Fitting a nanobody to the antitoxin HipB

How do you grip a protein surface that is mostly polar? Our target is HipB, a type II antitoxin from Gammaproteobacteria, and its site mixes amides, hydroxyls and charges with a small patch of leucine. A binder has to cover that patch while giving the surrounding polar groups partners as good as the water they lose. Every structure and effect here comes from computational prediction, and real binding may differ.

The target sequence is MIYSPKQLANQLLLIRTKNNWTQQDIAAKAGVKQATISNFENDPERCQLQTVFKIMQALQVHMQVSDTALNTMSDEDSW

The starting nanobody is QVQLVESGGGLVQPGGSLRLSCAASGFTLSNYIINWYRQVPGQGLEWVTSIYRDGDADYADSVKGRFTVSRDNPKSTVSLQMNSLKPEDTGVYYCMALRAGDRATQHWGQGTQVTVSS

Modelled complex:
């Protein structure tokens, strides 16, 4: 579970690290400057949400939004 | 030589407390986010808590309100105070230091065993 912008940035940094991607690699995929990636990783609370979604897409991750009641039904009904 | 060493694990009864320590040598801890993970035998790593460079922290739902993480950058240590321990908290606890940069830097400890059993 992700509880804060800092936690999100930490998790995305782990994904970038696991894949041996540089900040410049992700910046190029996201269509932003390397400094934008650096600023997000070091100060995510000041990052615009639009930029966060660009970074997530470049890292090949997606956001899902769910709640407890829906997740319970989905687990039983999913295939 | 770069090292990150956990200590303070042990056997404790349910409801008890332990204080884990994560000590760094060979690098400057203040530039790192410190993550705590735990591994239950036969399962993957479960994230427990993270403490950021400014001292803010986030916790997994399963430990929130019971665990408190803190850092002492001058002493190059991070502490994890674990209260109201449950059998489900049993596992090997790892600290991991993570620093952003064009290529990120990651250091793992070797782990310390925590066993919560009657």
């Amino acid at each position: 579970m992700i509880y804060s912008p800092k936690q999100l940035a930490n998790q995305l940094l782990l994904i970038r690290t696991k894949n041996n991607w540089t900040q410049q690699d992700i910046a190029a995929k996201a269509g932003v400057k390397q400094a934008t990636i650096s600023n997000f990783e070091n100060d995510p609370e000041r990052c615009q949400l639009q930029t966060v979604f660009k970074i997530m897409q470049a890292l090949q991750v997606h956001m899902q939004v769910s709640d407890t009641a829906l997740n319970t039904m989905s687990d039983e009904d999913s295939w | 030589q770069v090292q990150l060493v956990e200590s303070g694990g042990g056997l404790v009864q349910p409801g008890g407390s332990l204080r884990l320590s994560c000590a760094a040598s060979g690098f400057t801890l203040s530039n790192y986010i410190i993550n705590w993970y735990r591994q239950v035998p036969g399962q993957g790593l479960e994230w427990v808590t993270s403490i950021y460079r400014d001292g803010d922290a986030d916790y997994a739902d399963s430990v929130k309100g019971r665990f408190t993480v803190s850092r002492d950058n001058p002493k190059s240590t991070v502490s994890l105070q674990m209260n109201s321990l449950k059998p489900e908290d049993t596992g090997v606890y790892y600290c991991m230091a993570l620093r952003a940069g064009d290529r990120a830097t990651q250091h793992w400890g070797q782990g310390t065993q925590v066993t919560v059993s009657s």

Numbering runs sequentially along each chain, without an antibody scheme. The binder's CDR1 and CDR2 gather around target K6, Q7 and N10, while CDR3 reaches across L13, L14 and T17 toward Q23. Each variant makes one swap in the binder and is compared with the reference, the best design up to that point.

We begin in CDR3 with R103->D, which ranks far worse. The arginine lies against target T22, but the aspartate finds no lasting partner. Binder G101 and D102 also lose backbone hydrogen bonds to target Q23 and R16, although binder Q106 picks up L14 and T17. A short acid placed beside D102 may unsettle the loop.

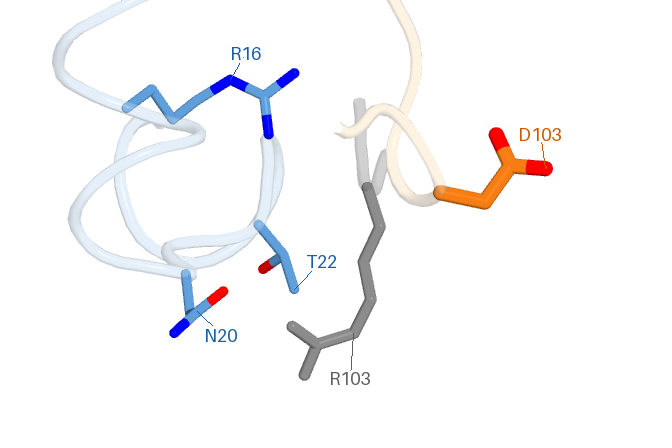
R103->D near target R16, N20 and T22, with the old side chain gray, the new one orange and target residues blue. Here and below, any dashes link polar atoms that lie close in one sampled model; the discussion ignores those that don't recur across predictions.

A100->M also scores far below the reference. The alanine sits against target E41, and with methionine the complex can no longer be modelled with confidence. The long side chain may not fit, but there are no reliable contacts to check that against.

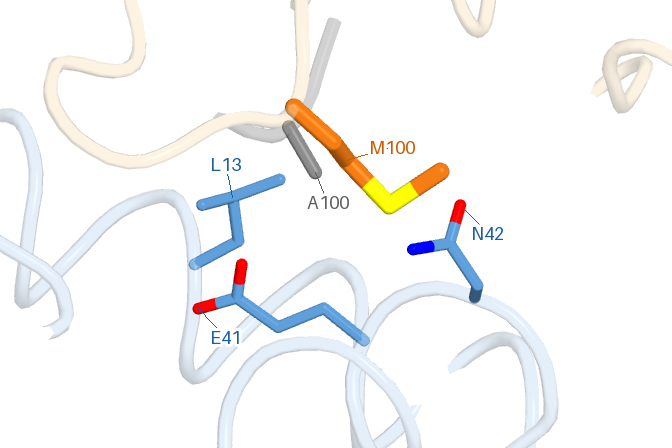
A100->M with target L13, E41 and N42.

In CDR2, R53->Y is predicted to diminish binding greatly. Arginine rests against target N42 and hydrogen-bonds to its backbone, whereas tyrosine only grazes it. A rigid ring probably cannot reproduce the reach of that flexible donor.

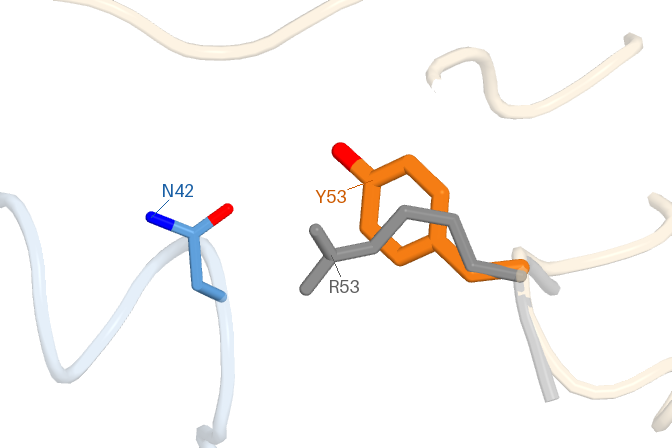
R53->Y beside target N42.

For R99->H, in CDR3, the predicted effect is negative. The arginine only brushes target L13, and histidine makes no consistent contact. Binder A100 gains L13 while I33 loses target N10, so the cost may be indirect, through the way the loops sit.

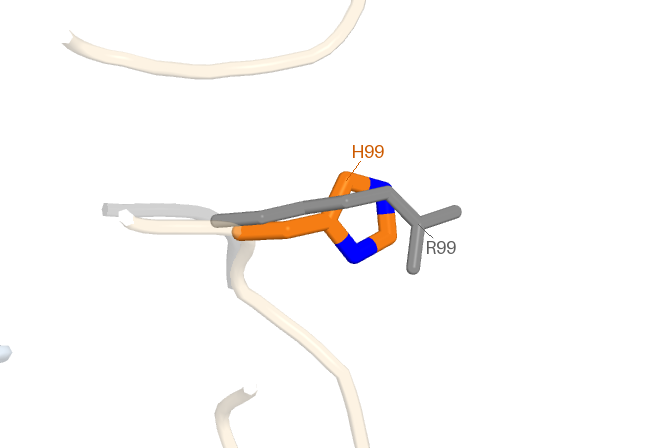
R99->H, with no target residue near enough to draw.

The CDR2 swap D56->N ranks worse. Aspartate forms a salt bridge with target K6, despite lying near the like charge of E45, and asparagine hardly reaches the lysine. Binder Y52 gains contact with N10, but R53 loses its bond to the N42 backbone. The likely cost is giving up these polar links with nothing equivalent in return.

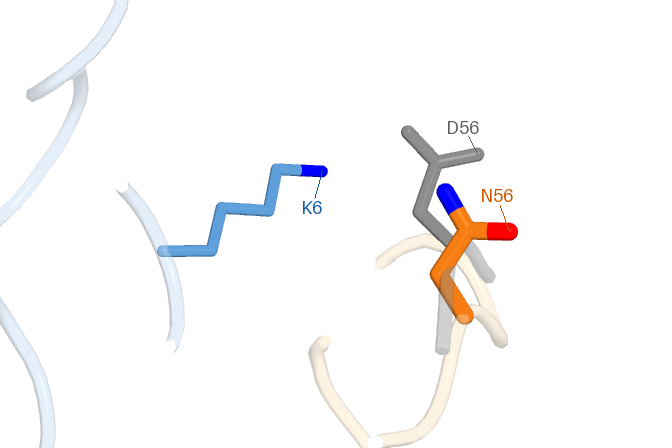
D56->N beside target K6.

At the tip of CDR3, D102->N scores above the reference. Both residues touch target T22, use their backbone to bond with R16 and Q23, and hydrogen-bond to Q34 and the backbone of Q23 and Q24. Binder Y52 adds contact with N10. The unchanged local contacts do not explain the gain, though a neutral amide may be cheaper to bury than a carboxylate. N102 is carried forward.

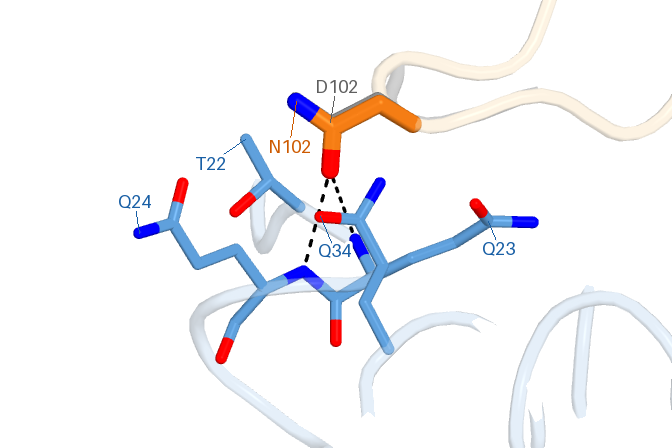
D102->N among target T22, Q23, Q24 and Q34.

Back in CDR2, Y52->F is predicted to diminish binding. Either ring lies against target K6 and N10, but only tyrosine hydrogen-bonds to the backbone of Q7. Since the swap removes just the hydroxyl, that bond is the natural explanation.

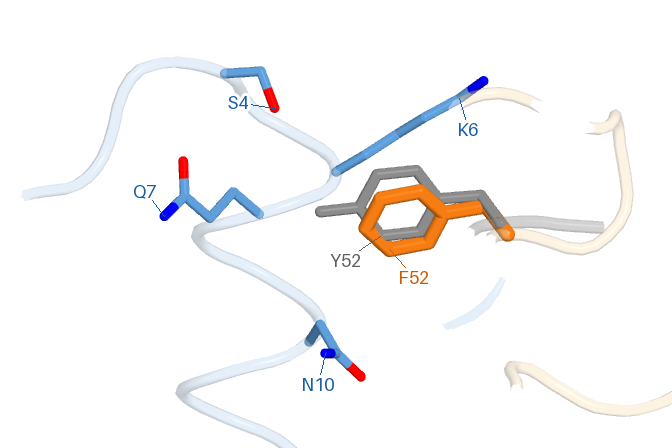
Y52->F with target S4, K6, Q7 and N10.

With A100->P, the ranking is essentially unchanged. Proline trades target E41 for L13, and binder R53, L98 and N102 add contacts with N42, T17 and Q34, respectively. Meanwhile I33 and N35 let go of N10, and Y52 loses its bond to Q7. Gains and losses seem to cancel, and alanine stays.

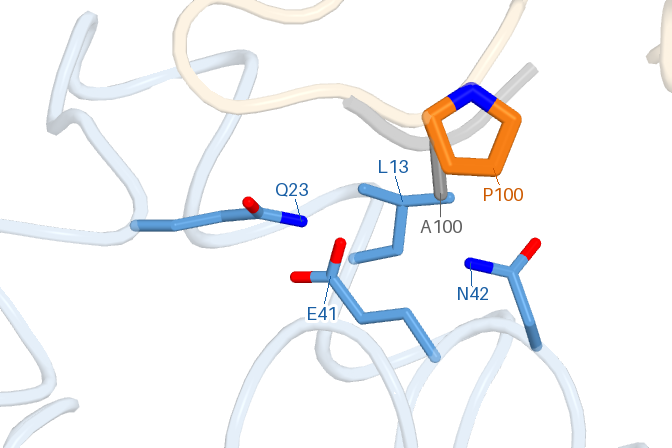
A100->P with target L13, Q23, E41 and N42.

M96->F, at the base of CDR3, scores level with the reference. The ring settles against target L14, which methionine only skims. Binder R53 gains a hydrogen bond to N42, while Y52 loses contact with N10. The extra hydrophobic contact brings no net benefit, so we keep methionine.

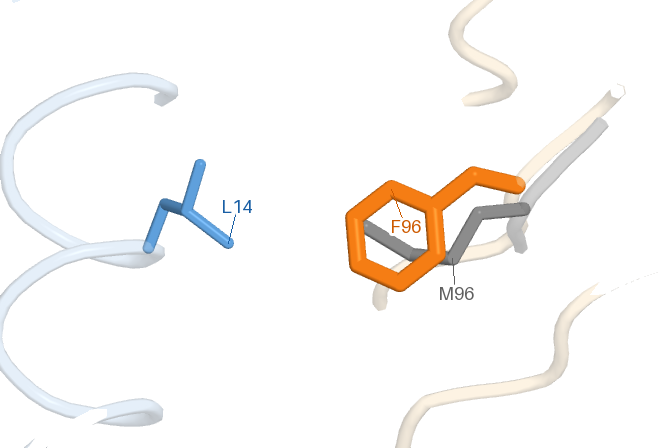
M96->F beside target L14.

The variant N102->H ranks worse. Histidine keeps the bonds made through its own backbone and the one to target Q34, and it leans against Q24. However, it drops the other hydrogen bonds that asparagine makes to the backbone of Q23 and Q24. Aspartate makes those too, suggesting that their shared compact shape suits this spot better than a ring.

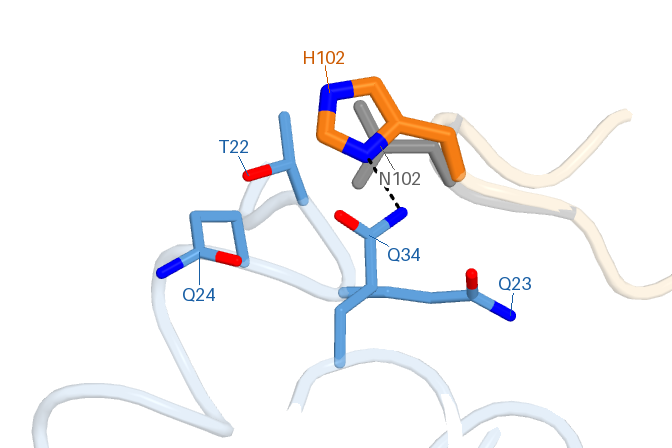
N102->H among target T22, Q23, Q24 and Q34.

Near the end of CDR3, Q106->Y is predicted to boost binding. Glutamine makes only glancing contact with target T17, whereas tyrosine lies against it, and binder M96 now meets L14. The broad ring plausibly covers the threonine's methyl group and extends the nonpolar contact. Y106 joins N102 in the reference.

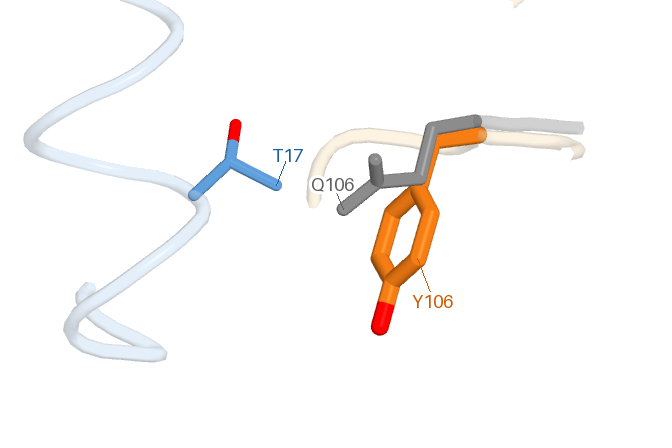
Q106->Y beside target T17.

For N35->Y in CDR1, the predicted effect is strongly negative. Tyrosine still hydrogen-bonds to target N10, and adds close contact with N10 and L14. Binder D58 and A100 gain contacts too. But I33 and S50 lose N10, and R53 loses its bond to the N42 backbone. The ring probably pushes its neighbours away from their partners.

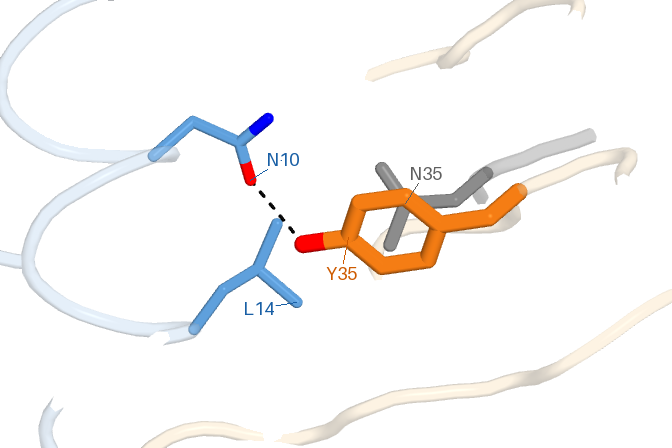
N35->Y with target N10 and L14.

On this updated reference, A100->P again has a neutral predicted effect. Proline now keeps target E41 and adds L13 and N42, while binder R53 loses its bond to the N42 backbone. A compact residue appears to be tolerated where methionine is not, but alanine remains.

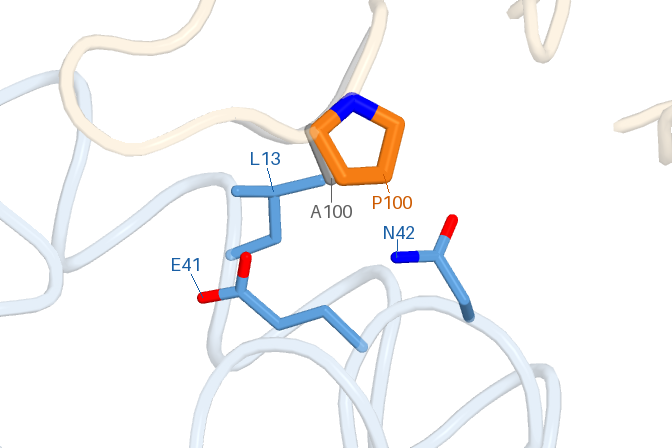
A100->P with target L13, E41 and N42.

D56->S ranks about the same as the reference. Serine replaces the salt bridge to target K6 with a hydrogen bond. Compare asparagine, which scarcely engages the lysine: the inference is that this position needs a working link to K6, with or without a charge. We keep aspartate.

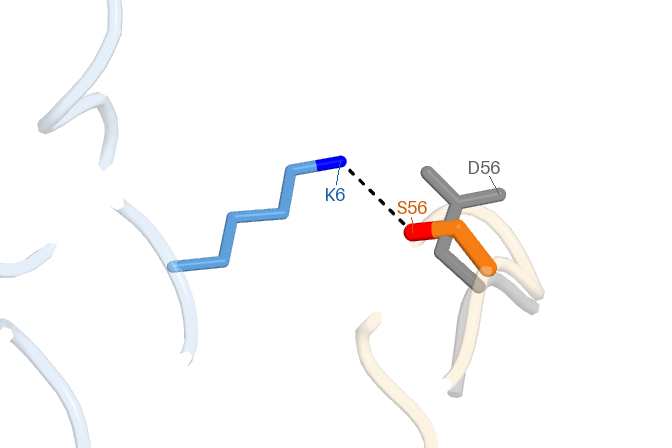
D56->S beside target K6.

In CDR3, the predicted effect of L98->I is positive. Leucine contacts target L13 and L14, while isoleucine contacts L13 and T17, and binder A100 now reaches L13 as well. These side chains are isomers, so the gain probably comes from shape, with the earlier branch fitting the helix face better. I98 enters the reference.

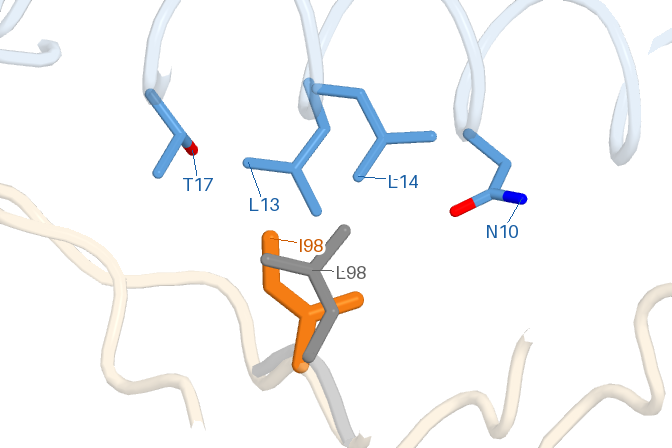
L98->I with target N10, L13, L14 and T17.

The CDR2 variant S50->H ranks far worse. Histidine keeps serine's hydrogen bond to target N10 and presses against that residue. Yet binder N35 loses its bond to N10, D58 its bond to S4, and framework D61 its bond to Y3. Added bulk here seems to pry apart the neighbouring polar network.

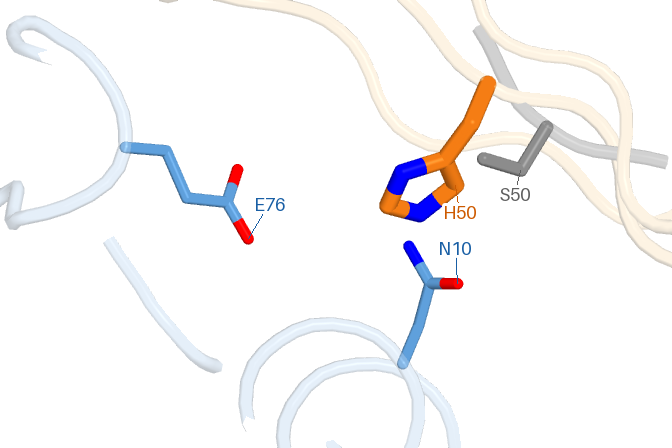
S50->H with target N10 and E76.

In CDR1, I33->Y scores below the reference. Tyrosine retains isoleucine's contact with target N10, adds L13 and hydrogen-bonds to the backbone of E41. Binder W47 and Y52 gain contact with Q7, while A100 loses L13. The ring may compete with CDR3 for space, though these mostly added contacts do not clearly explain the decline.

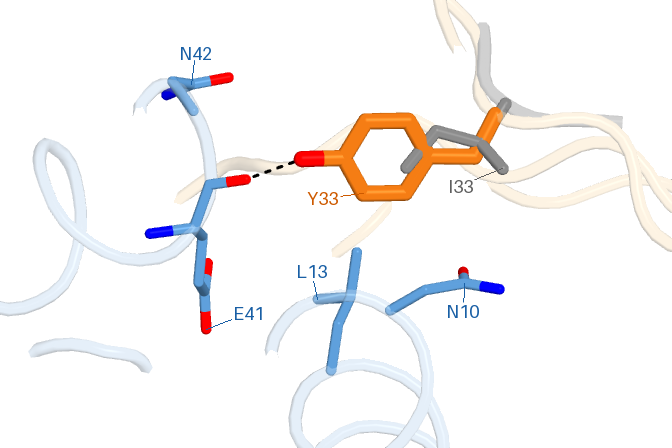
I33->Y with target N10, L13, E41 and N42.

The best design, then, carries D102->N, Q106->Y and L98->I, all in CDR3. It ranks far better than the start, and its interface is predicted with confidence.

Its sequence is QVQLVESGGGLVQPGGSLRLSCAASGFTLSNYIINWYRQVPGQGLEWVTSIYRDGDADYADSVKGRFTVSRDNPKSTVSLQMNSLKPEDTGVYYCMAIRAGNRATYHWGQGTQVTVSS

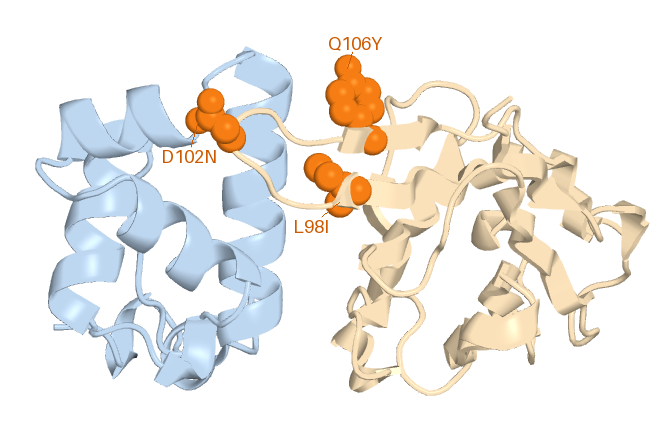
The final complex, with the target pale blue, the binder pale orange and side chains that differ from the start as orange spheres.

So what does HipB want from a binder? Around target N10, the predictions favor modest side chains: isoleucine at binder position 33 and small hydrogen-bonding residues at 35 and 50. They favor tyrosine at 52 to bond with the Q7 backbone, arginine at 53 to reach N42, and aspartate or serine at 56 to engage K6. Binder D54, D58 and D61 also hold target K6, S4 and Y3, but they remain untested.

Along CDR3, the predictions favor isoleucine at 98 and tyrosine at 106 against the face formed by target L13 and T17, a compact residue at 100, and a small neutral amide at 102 for the backbone of Q23 and Q24. They also favor keeping the arginines at 99 and 103. What they discourage is rings crowded around N10, a long side chain at 100, an acid at 103, and swaps that give up hydrogen bonds to the target's backbone without compensation.